# Side-chain swaps in a minibinder against an alphaproteobacterial acetyltransferase

The target, an acetyltransferase from Alphaproteobacteria: MTDVTLRLARPEDDEALSALIDKAYARFRQDIPDLPDVSAGLADDIAINTVFVAVSNGEIAGGAVAMISDDRATLANLAVDPNHGGKGIGGALIEKVEDHVRQKGHTHLYLATHKDMPQNVSLYEHLGWVVTGQKGPKVTMKKVL

The starting minibinder, 67 residues long: MKDIEFNVEEKKFYDKLALKVYERIKKGEKLGITEEERELLIKFIKTALFWLPNLERIYKKVLKKLQ

The site includes a target loop running from P33 to G41, a helix bearing the acidic D44 and D45, and strands carrying A76, N77 and K138. The binder's first helix lies along the loop and reaches target D44. Binder W51, in the loop before the third helix, sits among target Y25, L35, P36, T113, H114, M117 and K138, while the third helix meets the strands and target D45.

All structures and outcomes here are computed, and none has been confirmed by experiment. Each trial is made from, and compared with, the best design so far, called the current lead.

## Trial 1: L49D

Swapping binder L49 for aspartate leaves predicted binding about the same. This loop leucine rests against target K135, whereas the aspartate rests against target P137. The position apparently does not need a hydrophobic side chain. The starting design remains the current lead.

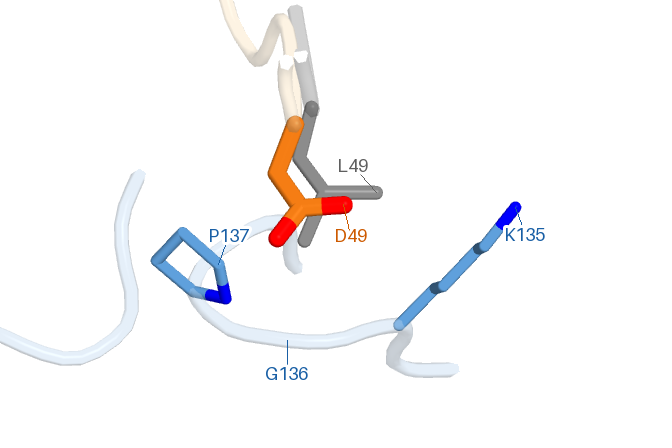
L49D beside target K135, G136 and P137, with the old side chain gray, the new one orange and target residues blue. Each close-up shows one of several predicted models, with close polar atoms joined by dashes; some don't hold up in repeat predictions, and the text doesn't count them.

## Trial 2: N54S

With N54S, in the binder's third helix, predicted binding is stronger. Serine gives up the asparagine's hydrogen bond to target D45 but stays against target A76, and binder L52 gains contact with target N77. A smaller side chain may let this segment settle closer to the strand. The swap is carried forward.

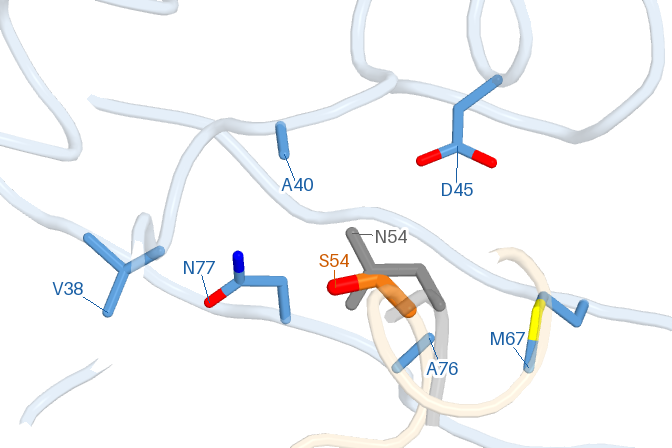
N54S with target V38, A40, D45, M67, A76 and N77.

## Trial 3: L40K, L49D and F50D

Together, L40K, L49D and F50D strengthen predicted binding. Binder position 40, in the second helix, has no lasting target contact as either residue. Position 49 narrows its contact from target K135, G136 and P137 to P137 alone, and position 50 keeps its backbone hydrogen bond to target K138. Binder D15 also gains contact with target P36 and a hydrogen bond to the backbone of target D37.

An acidic loop may suit the nearby target lysines, although neither aspartate forms a salt bridge. No single swap can take the credit, and all three enter the current lead.

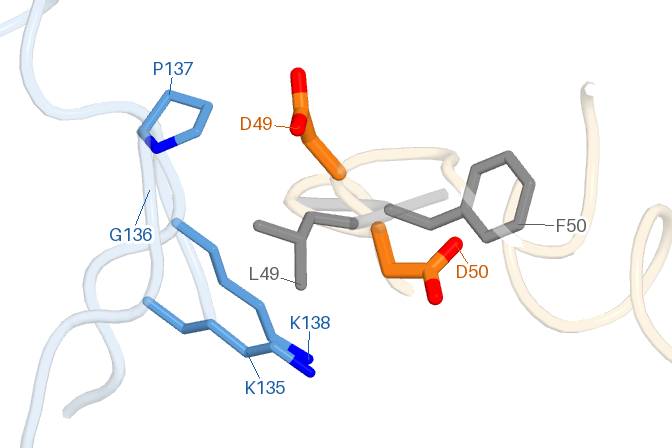
L49D and F50D beside target K135, G136, P137 and K138.

## Trial 4: R57Y

Predicted binding is far weaker with R57Y. In the current lead, this third-helix arginine forms a salt bridge with target D45, hydrogen-bonds to the backbone of target G41 and lies against target M67. The variant cannot be placed reliably on the target. Tyrosine lacks both the charge and the flexible reach of arginine, which plausibly explains the loss. R57 stays.

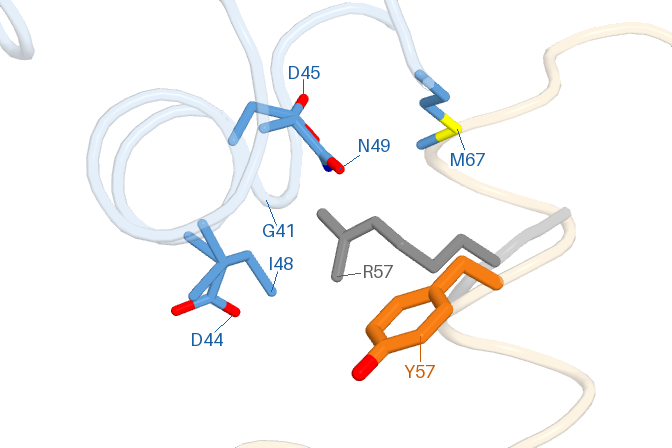
R57Y among target G41, D44, D45, I48, N49 and M67.

## Trial 5: D50E

D50E weakens predicted binding. The binder's loop loses its backbone hydrogen bond to target K138, and the glutamate only grazes target P36 and K138. Binder R57 also loses its bond to target G41, while binder S54 gains one to target D45. Since the charge is unchanged, the extra length may be shifting the loop. D50 is retained.

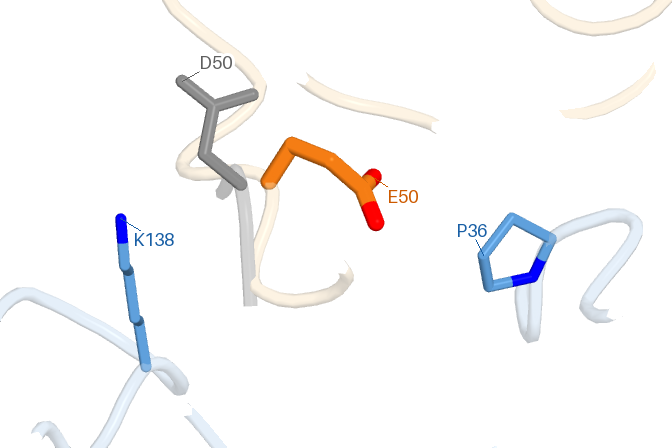
D50E near target P36 and K138.

## Trial 6: Y22H

Histidine in place of binder Y22 gives weaker predicted binding. The tyrosine, on the first helix, presses against target D44 and hydrogen-bonds to it, but the shorter histidine hardly reaches it. Farther away, binder P53 slips from target T74 and A112 toward M67, suggesting that the tyrosine helps position the whole binder. The swap is dropped.

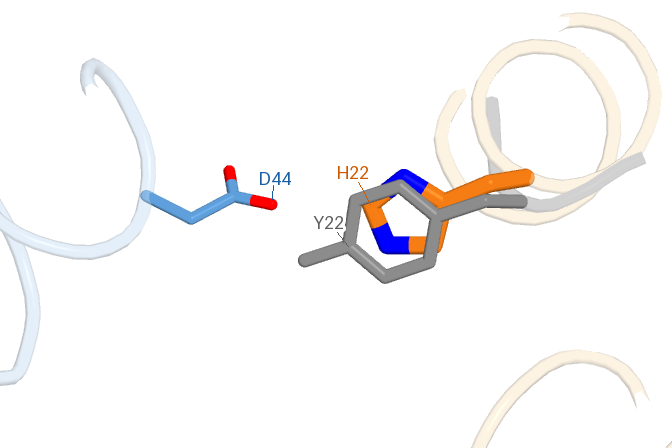
Y22H beside target D44.

## Trial 7: L52S

After L52S, predicted binding is much weaker. The loop leucine fits against target V38 and N77, while serine holds no steady contact. Binder W51 picks up target V38, but binder Y22 no longer packs against target D44, nor binder R57 against target M67. A small polar residue probably cannot fill the space that leucine covers. L52 stays.

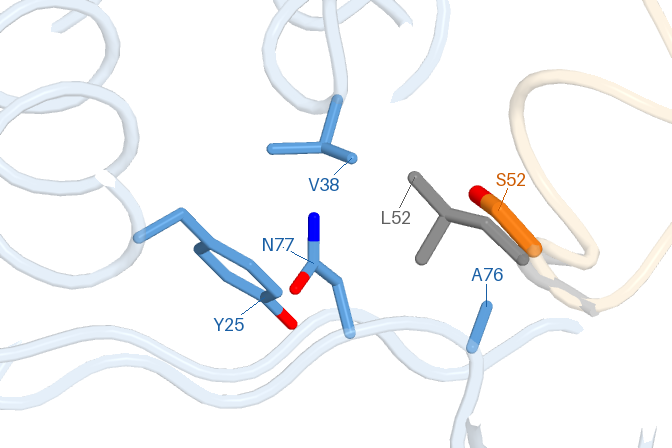
L52S with target Y25, V38, A76 and N77.

## Trial 8: V8A, R57L and Y59F

Combining V8A, R57L and Y59F makes predicted binding far weaker. In the current lead, binder V8 touches target P33, binder R57 pairs with target D45, and binder Y59 brushes target P36. The variant has no dependable placement. Losing the arginine is a likely contributor given trial 4, but the three effects cannot be separated. None is kept.

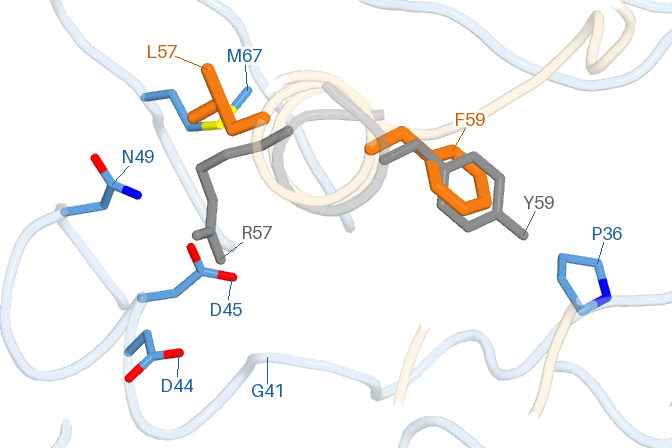
R57L and Y59F, laid onto the earlier design's pose, with target P36, G41, D44, D45, N49 and M67.

## Trial 9: I58V

Predicted binding becomes stronger with I58V. Both side chains sit on target A40 from the binder's third helix, but valine is one carbon smaller. Binder Y22 now reaches target G41, and binder S54 hydrogen-bonds to the backbone of target A76. Binder E23 is no longer close to the like-charged target D44, though binder E56 loses a salt bridge to target K138. Less bulk may permit a closer fit, and this variant becomes the current lead.

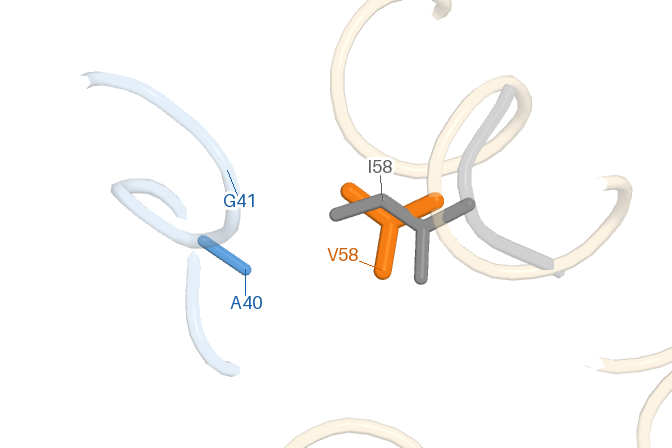
I58V against target A40 and G41.

## Trial 10: D3E, F13Y and A48S

With D3E, F13Y and A48S, predicted binding is essentially unchanged. These binder positions lie near the N-terminus, in the first helix and in the loop before W51, respectively. None engages the target steadily before or after, which fits the outcome. The current lead stands.

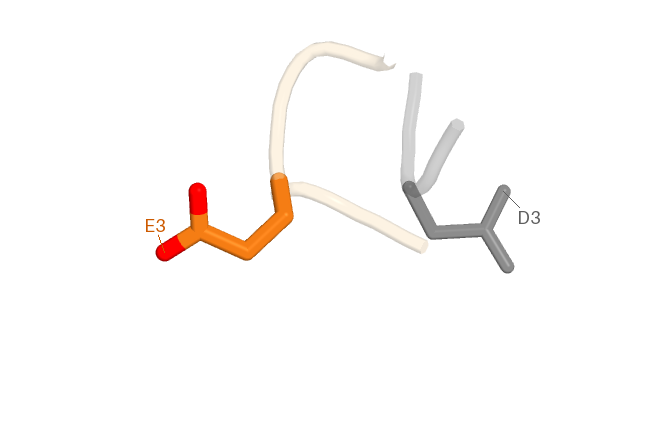
D3E, with the old binder laid onto the new pose and no target residue close enough to draw.

## Trial 11: S54E

S54E sharply weakens predicted binding. In the current lead, the serine nestles against target A76 and hydrogen-bonds to its backbone and to target N77. With glutamate, no convincing complex emerges. The longer side chain probably crowds this spot and brings negative charge near target D45. Along with trial 2, this points to a preference for a small residue, and S54 stays.

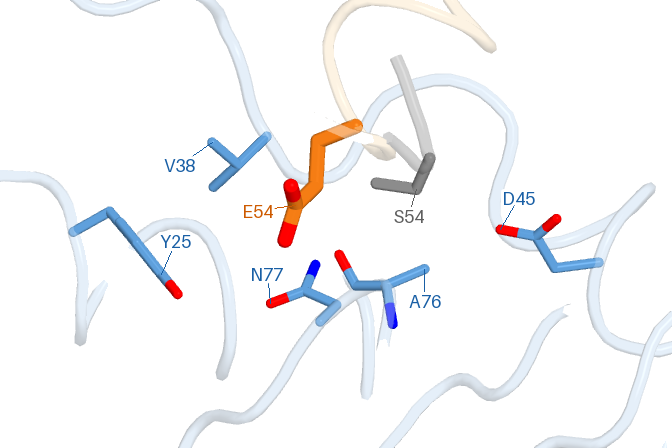
S54E among target Y25, V38, D45, A76 and N77.

## Trial 12: D3E, K43Q and A48S

For D3E, K43Q and A48S together, predicted binding is far weaker. The variant's position on the target is uncertain, yet none of these binder residues, including K43 in the second helix, has a steady target contact in the current lead. The contacts do not explain this result. The set is discarded.

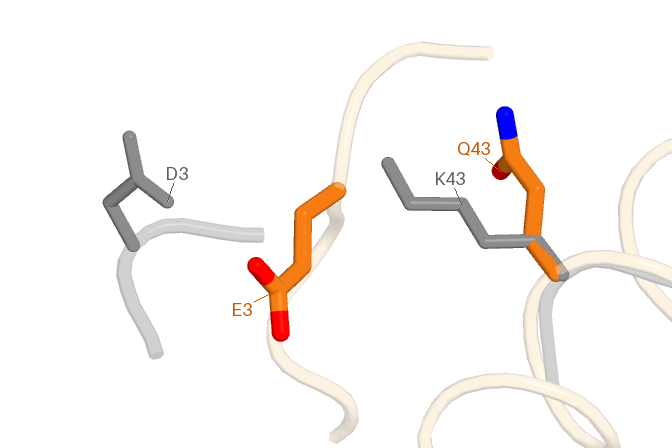
D3E and K43Q, laid onto the earlier design's pose, with no target residue close enough to draw.

## Trial 13: E56A

E56A makes little difference to predicted binding. The third-helix glutamate only skims target K138, and alanine makes no lasting contact. Binder D50 also loses its backbone hydrogen bond to target K138, so losing that bond is unlikely to be the whole explanation for trial 5. The current lead is unchanged.

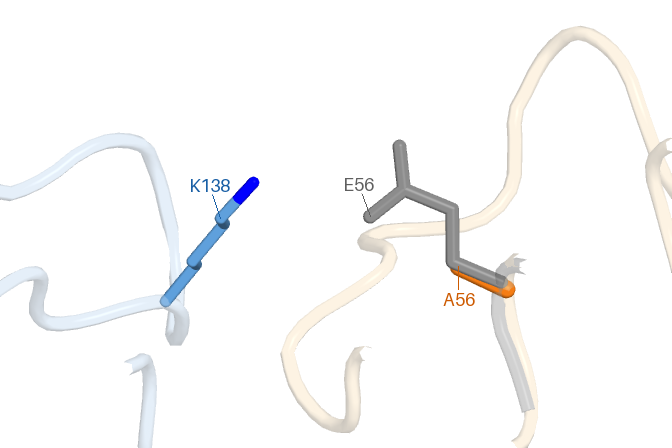
E56A near target K138.

## Trial 14: A48S

On its own, A48S leaves predicted binding about level. Neither alanine nor serine at this binder loop position engages the target, so the added hydroxyl finds no partner there. The swap is not adopted.

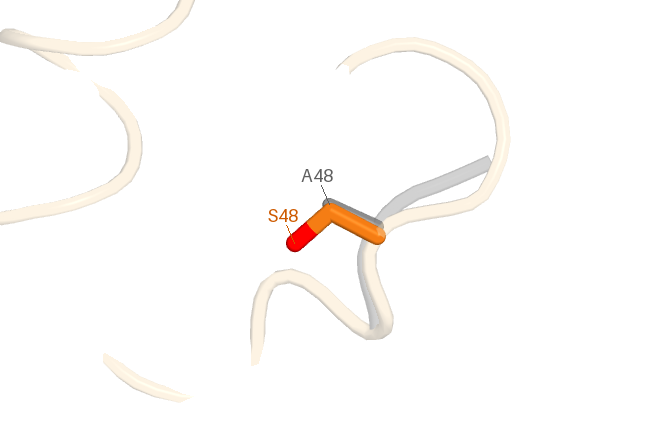
A48S, with no target residue close enough to draw.

## Trial 15: K43Q

Predicted binding holds steady with K43Q alone. This second-helix position stays clear of the target as either residue. Removing its positive charge therefore does not by itself account for trial 12. The current lead keeps K43.

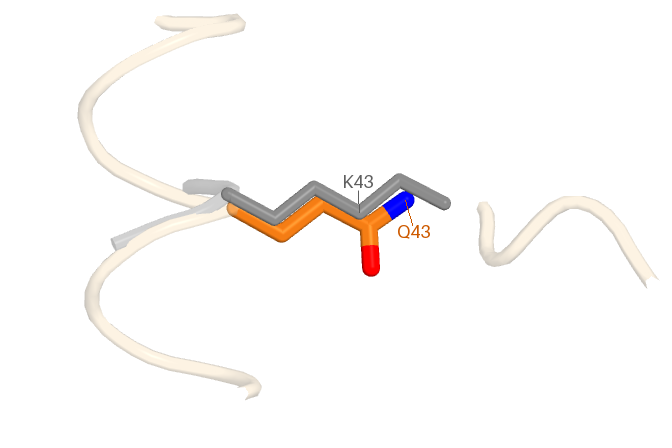
K43Q, with no target residue close enough to draw.

## Trial 16: Y22S

Replacing binder Y22 with serine makes predicted binding much weaker. The tyrosine lies against target G41 and hydrogen-bonds to target D44, and the variant has no reliable pose. Serine keeps a hydroxyl but cannot hold it as far out. Since histidine also falls short, the position seems to need tyrosine's reach and bulk. Y22 stays.

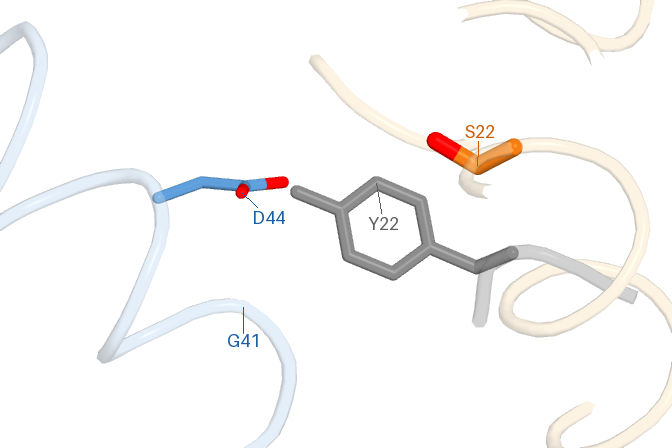
Y22S beside target G41 and D44.

## Trial 17: F13Y

F13Y alone has no appreciable effect on predicted binding. Although it belongs to the binder's first helix, which lines the site, this position makes no steady target contact with or without the hydroxyl. The current lead stands.

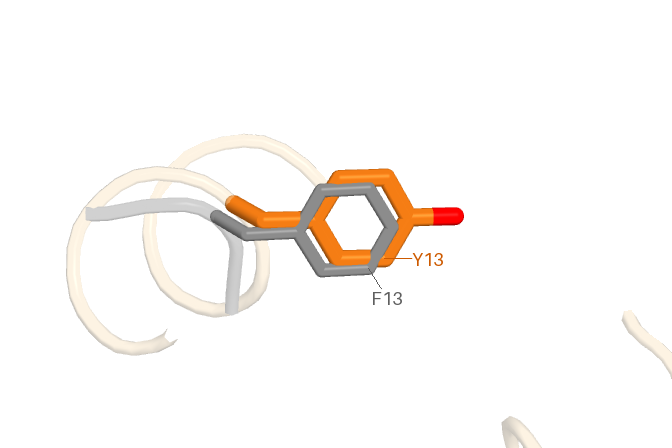
F13Y, with no target residue close enough to draw.

## Trial 18: D3E

Predicted binding stays about the same with D3E. Neither acidic side chain engages the target from the binder's N-terminal loop, and the swap is not kept. Each swap from trial 12 is thus neutral alone, leaving their joint effect unexplained.

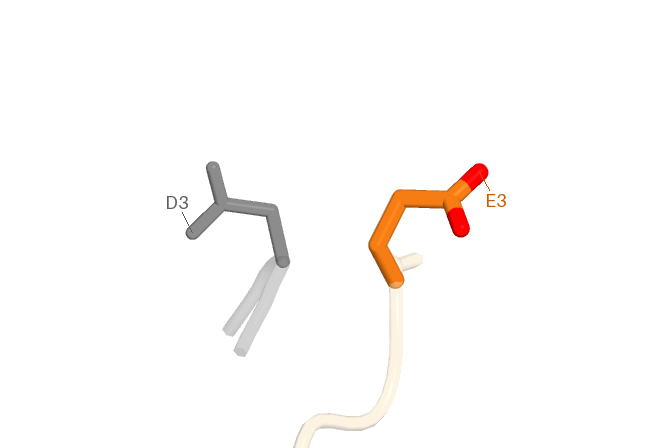
D3E alone, with the old binder laid onto the new pose and no target residue close enough to draw.

## Trial 19: K16L

With K16L, predicted binding is far weaker. This first-helix lysine makes only glancing contact with target D37, yet the leucine variant cannot be confidently placed. The positive charge may offset repulsion between binder D15 and target D37, but so light a contact does not explain the size of the loss. K16 is retained.

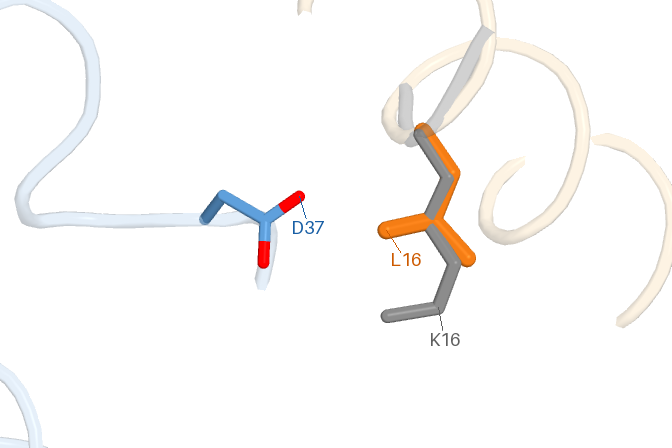
K16L, laid onto the earlier design's pose, near target D37.

## The final design

The best design overall comes from trial 9 and carries L40K, L49D, F50D, N54S and I58V. Its predicted binding is far stronger than that of the starting design, and its interface is modelled with confidence.

The final sequence: MKDIEFNVEEKKFYDKLALKVYERIKKGEKLGITEEEREKLIKFIKTADDWLPSLERVYKKVLKKLQ

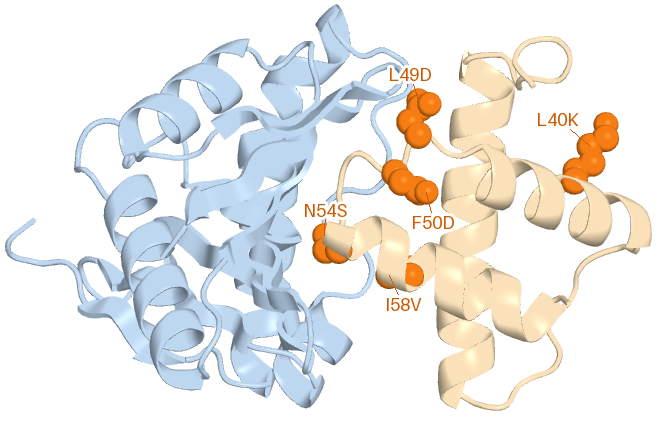
The final complex, with the target pale blue, the binder pale orange and the side chains that differ from the start as orange spheres.

## What this target wants from a binder

At the target's acidic helix, the predictions favor long side chains that donate hydrogen bonds: tyrosine at binder position 22 for target D44, and arginine at 57 for target D45. They favor hydrophobic bulk at binder position 52, against target V38. Close to the target's alanines, smaller residues do better, with serine at 54 against target A76 and valine at 58 against target A40. At binder position 50, aspartate is preferred to glutamate.

Binder W51 and P53 pack into the site, and binder K11 and K26 form salt bridges with target D34 and D44, but no trial tests them. Binder positions 3, 13, 43, 48, 49 and 56 tolerate the single swaps tried.

The predictions argue against shortening binder Y22 or L52, removing the charge of R57 or K16, and placing a long acidic side chain at 54. They also favor checking every combination afresh, because swaps that are neutral separately can weaken predicted binding together.